# Reading a nanobody interface on a YqcC family protein

A positively charged arginine sits near the middle of this binding site, on a helix, with greasy residues on one side and a negatively charged glutamate on the other. The target is a YqcC family protein from Luteimonas gilva, and the binder is a nanobody whose three loops (CDR1, CDR2 and CDR3) all reach that neighborhood. Every structure and every outcome below comes from a structure prediction model; nothing was measured in an assay.

Target sequence: MVLPRCADNQGRAMSGLHERALASADAIETELRRIGAWRDEPLPEGAYGFRKAFAADTMAFEEWLQFVLLPRVREIVATGGAFPPRSQVGTYAIRNLDGREDCERLIGLLCEFDYLFASA

Starting nanobody: QVQLQESGGGLVQAGGSLRLSCAASGTTISTGPMGWYRQAPGKERELVASIITPNKIYYADSVKGRFTISRDNAKNTVYLQMNSLKPEDTAVYYCAVDTSLFNRSSDDNVYWGQGTQVTVSS

Numbering is sequential along each chain.

## The starting interface

The arginine is the target's Arg72. In the starting model, the binder's Pro33 (CDR1) packed against it, and Leu101 (CDR3) made a backbone hydrogen bond to it. CDR2 covered the rest of the helix and a nearby loop: Ile52 sat on the target's Tyr48, Phe50 and Val68, Tyr58 on Tyr48 and Gly49, and Lys56 formed a salt bridge with Glu45. The binder's framework Arg71 formed another with Glu75.

## CDR2 along the helix

The first variant was T53W. Thr53, in CDR2, was a small residue resting on the target's Pro71. The T53W variant was predicted to keep the affinity of the best design so far, which stayed the starting design. Trp53 reached further, touching Phe67, Val68, Pro71 and Arg72, and the binder's Phe102 picked up Val89. But Ile52 let go of Val68, which may have offset the gain.

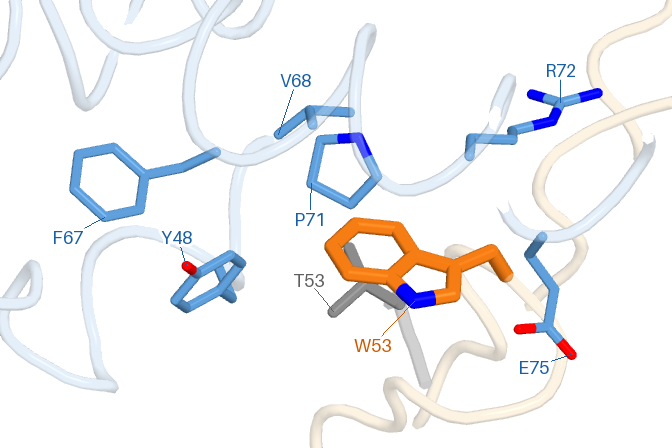
T53W in close-up, with the old side chain in gray, the new one in orange and target residues in blue, including Phe67, Val68, Pro71 and Arg72. These views use one predicted model apiece and draw its polar contacts as dashes; a bond that most other predictions lack is treated as absent in the text.

Next came Y58I, at the far end of CDR2, where Tyr58 lay on the target's Tyr48 and Gly49. Relative to the best design so far, Y58I made the predicted interaction weaker, and it was not carried forward. The model did not settle on a reliable placement for Ile58, so its contacts can't be read. A likely reason is the loss of the aromatic ring beside Tyr48.

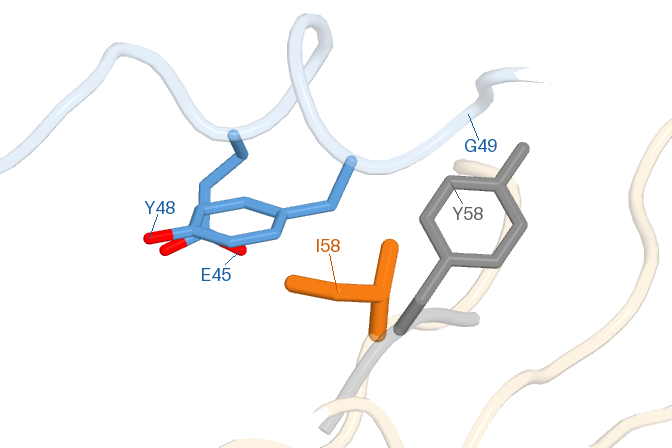
Y58I in close-up, with the target's Glu45, Tyr48 and Gly49.

P54R changed the turn of CDR2, where Pro54 packed on the target's Glu75. When P54R was introduced, the modelled complex became tighter, and this variant became the best design so far. Arg54 still packed on Glu75 and added a hydrogen bond to it from its own backbone. Placing a positive charge beside a negative one probably helped.

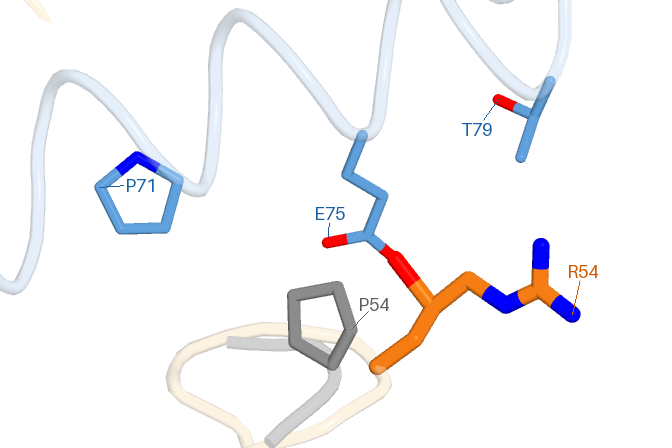
P54R in close-up, with the target's Pro71, Glu75 and Thr79.

## CDR1 and the ends of CDR2

T31Y moved to CDR1. In the best design so far, Thr31 only grazed the target's Ala82. T31Y was predicted to weaken binding, so the best design stayed as it was. Tyr31 did find surface, on Ala82, Phe83 and Pro84, but Pro33 came off Arg72 and the binder's Arg71 ended up close to Arg72, positive against positive. The larger side chain seems to have disturbed its neighbors.

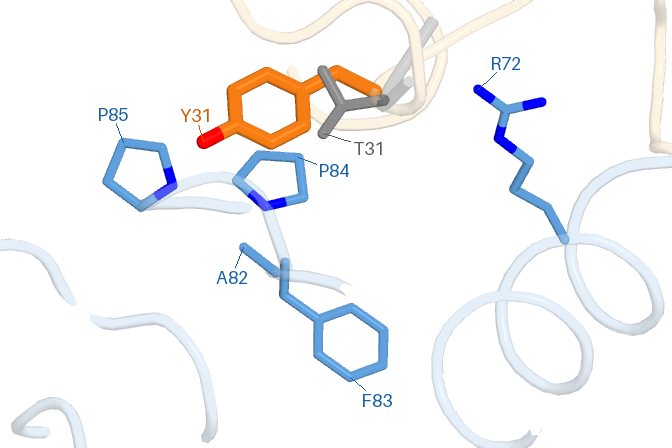
T31Y in close-up, with the target's Arg72, Ala82, Phe83, Pro84 and Pro85.

T53I + R104K paired a CDR2 mutation with one in CDR3. Thr53 packed on the target's Pro71 and Arg72, while Arg104 packed on Ala53 and Phe54. The double variant was predicted to lose a great deal of affinity for the target, and it was dropped. Neither new side chain was placed with confidence, so the contacts don't explain the drop or show which mutation caused it.

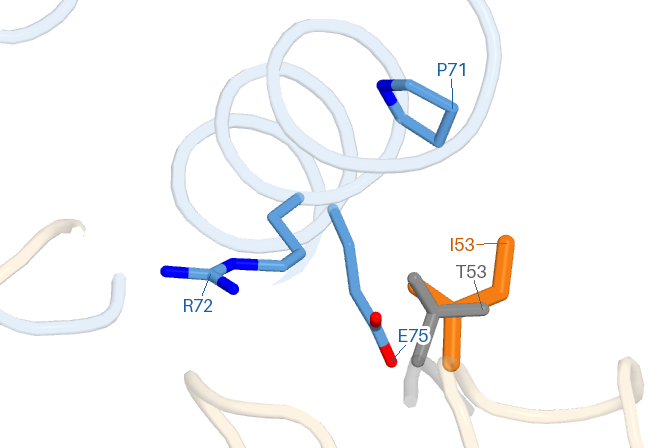
T53I in close-up, with the target's Pro71, Arg72 and Glu75.

Y58Q returned to the tyrosine on Tyr48 and Gly49, this time with a polar replacement. Relative to the best design so far, Y58Q made the predicted interaction much weaker, and the best design was unchanged. Gln58 touched Glu45 and Tyr48, but the whole pose shifted. Lys56 lost its salt bridge with Glu45; Lys64 formed one instead, while the binder's Asp61 crowded the same glutamate with a like charge. As with isoleucine, the missing aromatic ring is the likely problem.

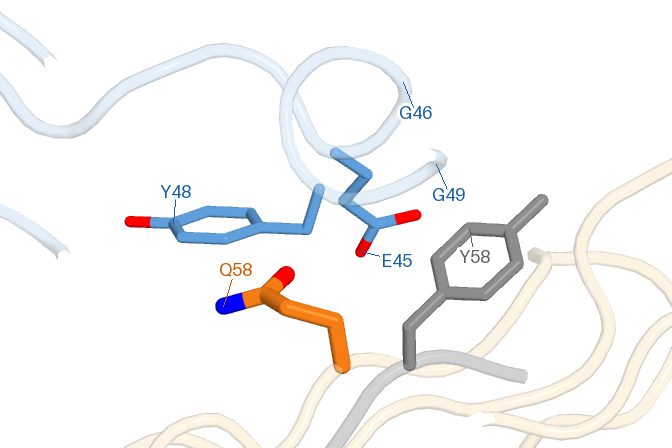
Y58Q in close-up, with the target's Glu45, Gly46, Tyr48 and Gly49.

## CDR2 and CDR3 together

T53H + F102Y changed both loops. Thr53 packed on Pro71 and Arg72. Phe102, in CDR3, sat among Leu69, Val73, Phe83, Pro84, Ser87, Phe113 and Phe117, with backbone hydrogen bonds to Ser87 and Gln88. When the pair was introduced, the modelled complex became tighter, giving a new best design so far. The side chain of His53 hydrogen-bonded to the backbone of Phe67 and kept its packing on Pro71, while Tyr102 moved over to Phe54 and Trp64. The new histidine bond may have contributed, but the pair was never split, so neither mutation can claim the gain.

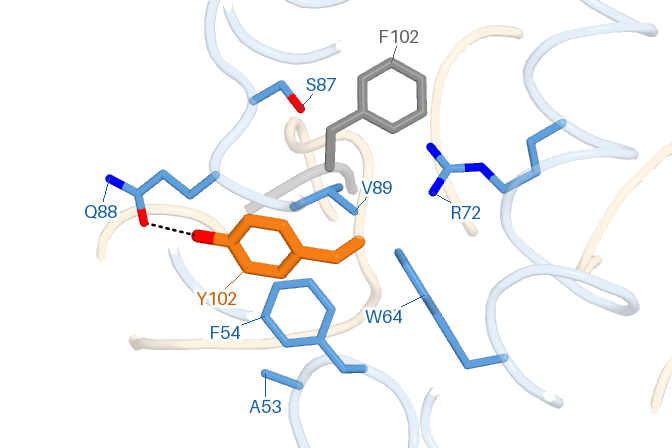
F102Y in close-up, with target residues including Ala53, Phe54, Trp64, Arg72 and Ser87.

I52L was a subtle swap in the middle of CDR2, where Ile52 packed on the target's Tyr48, Phe50 and Val68. I52L was predicted to weaken binding severely, and it was not kept. Leu52 held Tyr48 and Phe50 but lost Val68. The two side chains are equally greasy and equal in size, so the difference in shape is the likely cause.

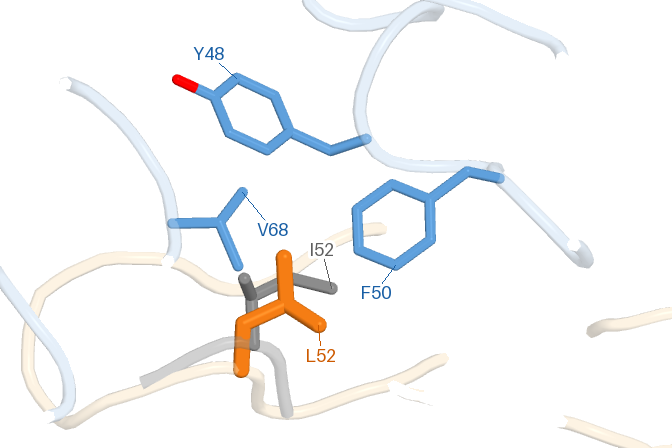
I52L in close-up, with the target's Tyr48, Phe50 and Val68.

S50R + R104K came next. Ser50 scarcely met the target's Tyr48, while the side chain of Arg104 hydrogen-bonded to the backbone of Arg51. The double variant was predicted to keep the affinity of the best design so far, which stayed in place. Arg50 gained hydrogen bonds to the backbone of Tyr48 and Phe50, while Lys104 was left packing on Ala53. Gains at one site may have balanced losses at the other, though the pair can't be separated.

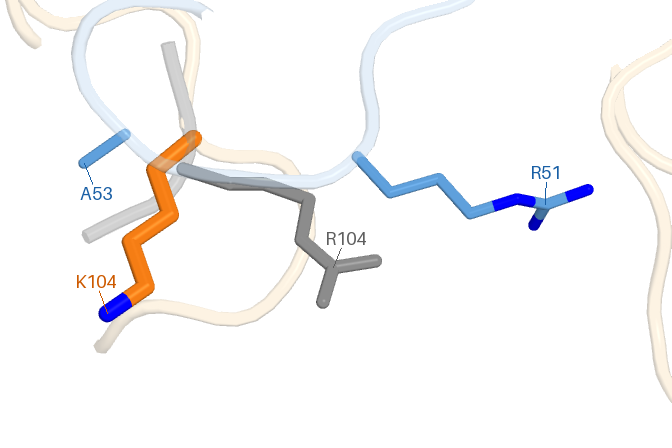
R104K in close-up, with the target's Arg51 and Ala53.

P33W + L101M altered both loops beside Arg72. Pro33 packed on that arginine; Leu101 made a backbone hydrogen bond to it and packed on Pro84 and Phe113. Relative to the best design so far, the pair made the predicted interaction much weaker, and it was set aside. Trp33 moved to Phe50. Met101 touched more greasy residues, including Leu69 and Phe83, but lost the backbone bond. Lys56 also lost its salt bridge with Glu45, a plausible part of the cost, whichever mutation caused it.

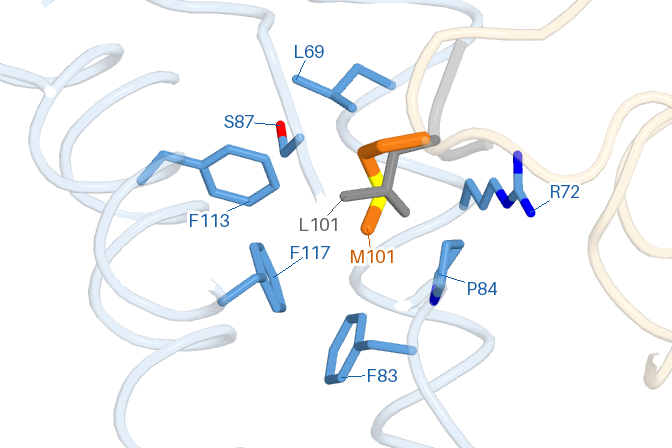
L101M in close-up, with target residues including Leu69, Arg72, Phe83, Pro84 and Phe113.

## The CDR3 tip beside Arg72

L101D tested a charged residue in place of that same leucine, with its bond to Arg72 and its packing on Pro84 and Phe113. When L101D was introduced, the modelled complex became weaker, and the best design so far was kept. Asp101 made only glancing contact with Pro84, Arg86 and Ser87, and the bond to Arg72 was gone. A charged side chain probably suits this partly greasy spot poorly.

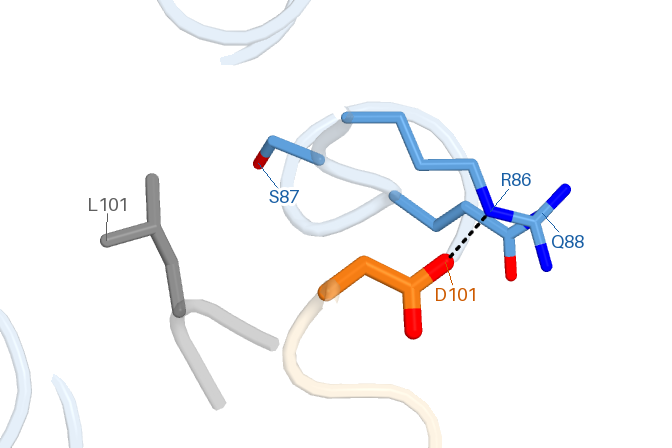
L101D in close-up, with the old binder laid onto the new pose and the target's Arg86, Ser87 and Gln88.

G32K + L101V paired a CDR1 mutation with another at the same CDR3 position. Gly32 had no lasting contact with the target; Leu101 had those just described. The pair was predicted to improve binding, and it became the best design so far. Val101 kept the backbone bond to Arg72 and packed on Arg72, Ile76 and Pro84, while Lys32 still had no steady contact. The pose shifted: Thr31 reached Glu75 and Pro33 reached Phe54, but Arg71 lost its salt bridge with Glu75. The compact valine may fit well here, but a contribution from Lys32 can't be excluded.

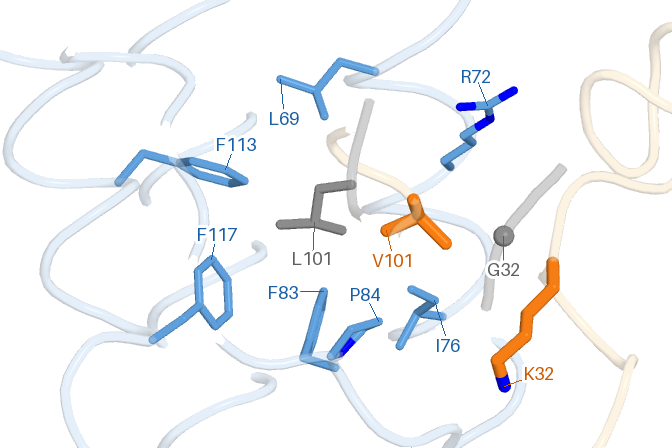
L101V and G32K in close-up, with target residues including Leu69, Arg72, Ile76, Phe83 and Pro84.

T31F + V101L followed. Thr31 now packed on Glu75 and Ile76, next to Val101 with its contacts to Arg72, Ile76 and Pro84. The double variant was predicted to lose a great deal of affinity for the target, and it was not adopted. Phe31 spread onto Thr79 and Gly81. Leu101 kept its backbone bond but lost Ile76, and Ile52 lost its own backbone bond to Arg72. Those losses fit the result, without saying which mutation mattered more.

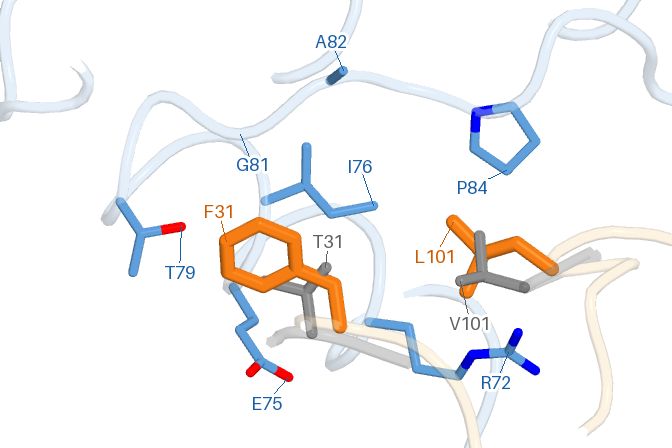
V101L and T31F in close-up, with target residues including Arg72, Glu75, Ile76, Thr79 and Pro84.

T31I changed Thr31 alone, from the same contacts with Glu75 and Ile76. Relative to the best design so far, T31I made the predicted interaction weaker, and the threonine stayed. Ile31 kept both contacts and added Thr79 and Gly81, so extra contact did not help. This position may simply tolerate added bulk badly.

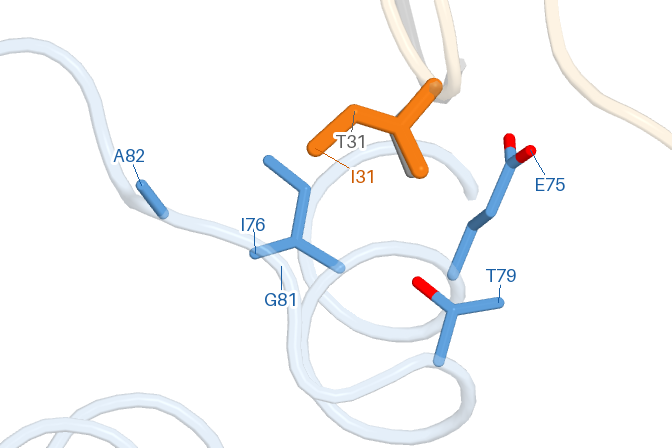
T31I in close-up, with the target's Glu75, Ile76, Thr79, Gly81 and Ala82.

## Around Tyr102

P33Q + Y102T changed two residues with broad contacts. Pro33 packed on Phe54 and Arg72. Tyr102 now hydrogen-bonded through its side chain to the backbone of Pro84 and packed on Pro84, Arg86, Ser87, Phe113 and Phe117. When the pair was introduced, the modelled complex became weaker, and the best design was unchanged. Gln33 moved to Phe50, and Thr102 held only Ser87 and Phe113. The pose shifted, and the binder's Ala96 and Asp98 came away from Phe54. Threonine is probably too small to cover what tyrosine did, though Gln33 may share the blame.

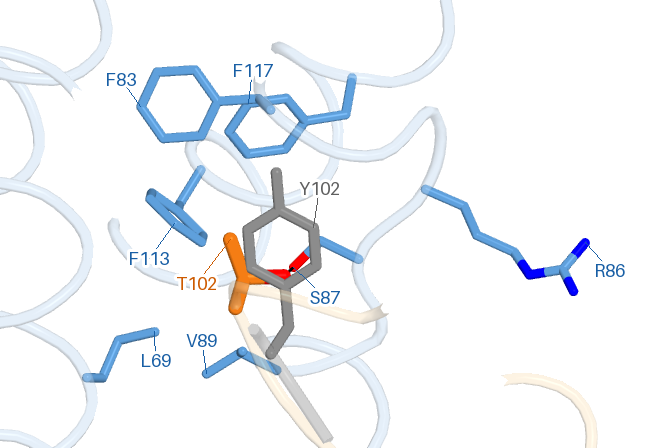
Y102T in close-up, with target residues including Leu69, Phe83, Arg86, Ser87 and Phe113.

I52L + V101I swapped two greasy residues for close relatives. Ile52 packed on Tyr48, Phe50 and Val68 and made a backbone bond to Arg72; Val101 made its own bond to Arg72 and packed on Arg72, Ile76 and Pro84. The pair was predicted to weaken binding severely, and it was rejected. Leu52 kept its packing but lost the bond to Arg72, while Ile101 kept every contact. That points toward position 52, where leucine alone had also done badly, but doesn't prove it.

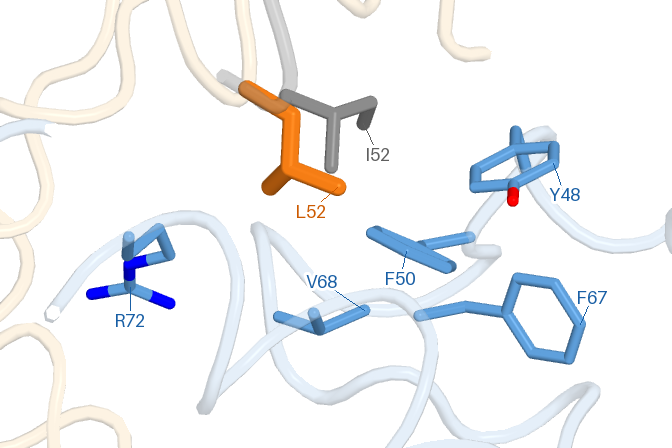
I52L in close-up, with the target's Tyr48, Phe50, Phe67, Val68 and Arg72.

R54P + Y102F affected the CDR2 turn and the CDR3 tip. Arg54 packed on Glu75 and made a backbone bond to it; Tyr102 had its bond to Pro84 and its broad packing. The double variant was predicted to lose affinity for the target, and the best design so far stood. Pro54 still touched Glu75 but lost the bond. Phe102 gained greasy contacts, including Leu69 and Val73, but gave up the hydrogen bond to Pro84. The pose shifted as well. Losing the positive charge beside Glu75 probably hurt, though Phe102 may also have contributed.

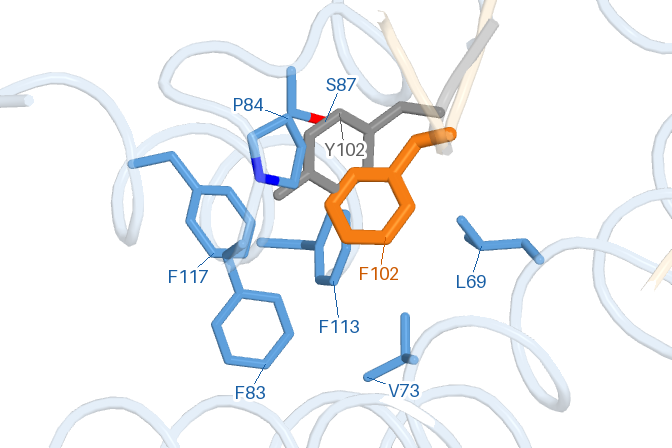
Y102F in close-up, with target residues including Leu69, Val73, Phe83, Pro84 and Phe113.

## What this target wants from a binder

The best design overall was the one carrying P54R, T53H, F102Y, G32K and L101V, predicted to bind far more strongly than the starting nanobody.

Final nanobody: QVQLQESGGGLVQAGGSLRLSCAASGTTISTKPMGWYRQAPGKERELVASIIHRNKIYYADSVKGRFTISRDNAKNTVYLQMNSLKPEDTAVYYCAVDTSVYNRSSDDNVYWGQGTQVTVSS

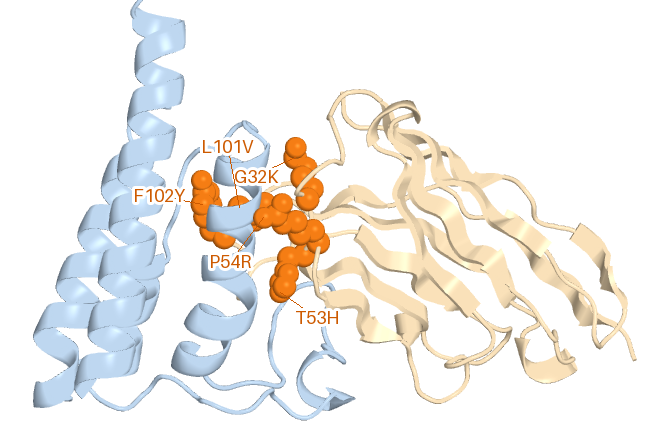
The whole final complex, with the target in pale blue, the binder in pale orange and the side chains that differ from the start shown as orange spheres.

The predictions favor a CDR2 with an aromatic residue at 58, beside the target's Tyr48; both isoleucine and glutamine weakened it. Position 52 favors isoleucine over leucine, despite their similarity. At 54, a positive charge beside Glu75 is favored. Lys56, never mutated, pairs with Glu45 in the final model, so it seems sensible to keep.

In CDR1, position 31 favors a small threonine: tyrosine and isoleucine each weakened the complex, and phenylalanine did so alongside another mutation. Proline at 33 looks worth keeping, but its replacements were only tried in pairs.

In CDR3, position 101 favors a compact greasy residue that keeps its backbone bond to Arg72. Valine is the best supported, with the doubt left by its partner Lys32, and aspartate is best avoided. Tyrosine at 102, which can both pack and hydrogen-bond near Pro84, is favored more tentatively, as is histidine at 53, where tryptophan made no difference. The case for arginine over lysine at 104 is unsettled.

The broader lesson is that more contact did not reliably mean a better prediction. Several larger side chains touched more of the target while the complex as a whole got worse.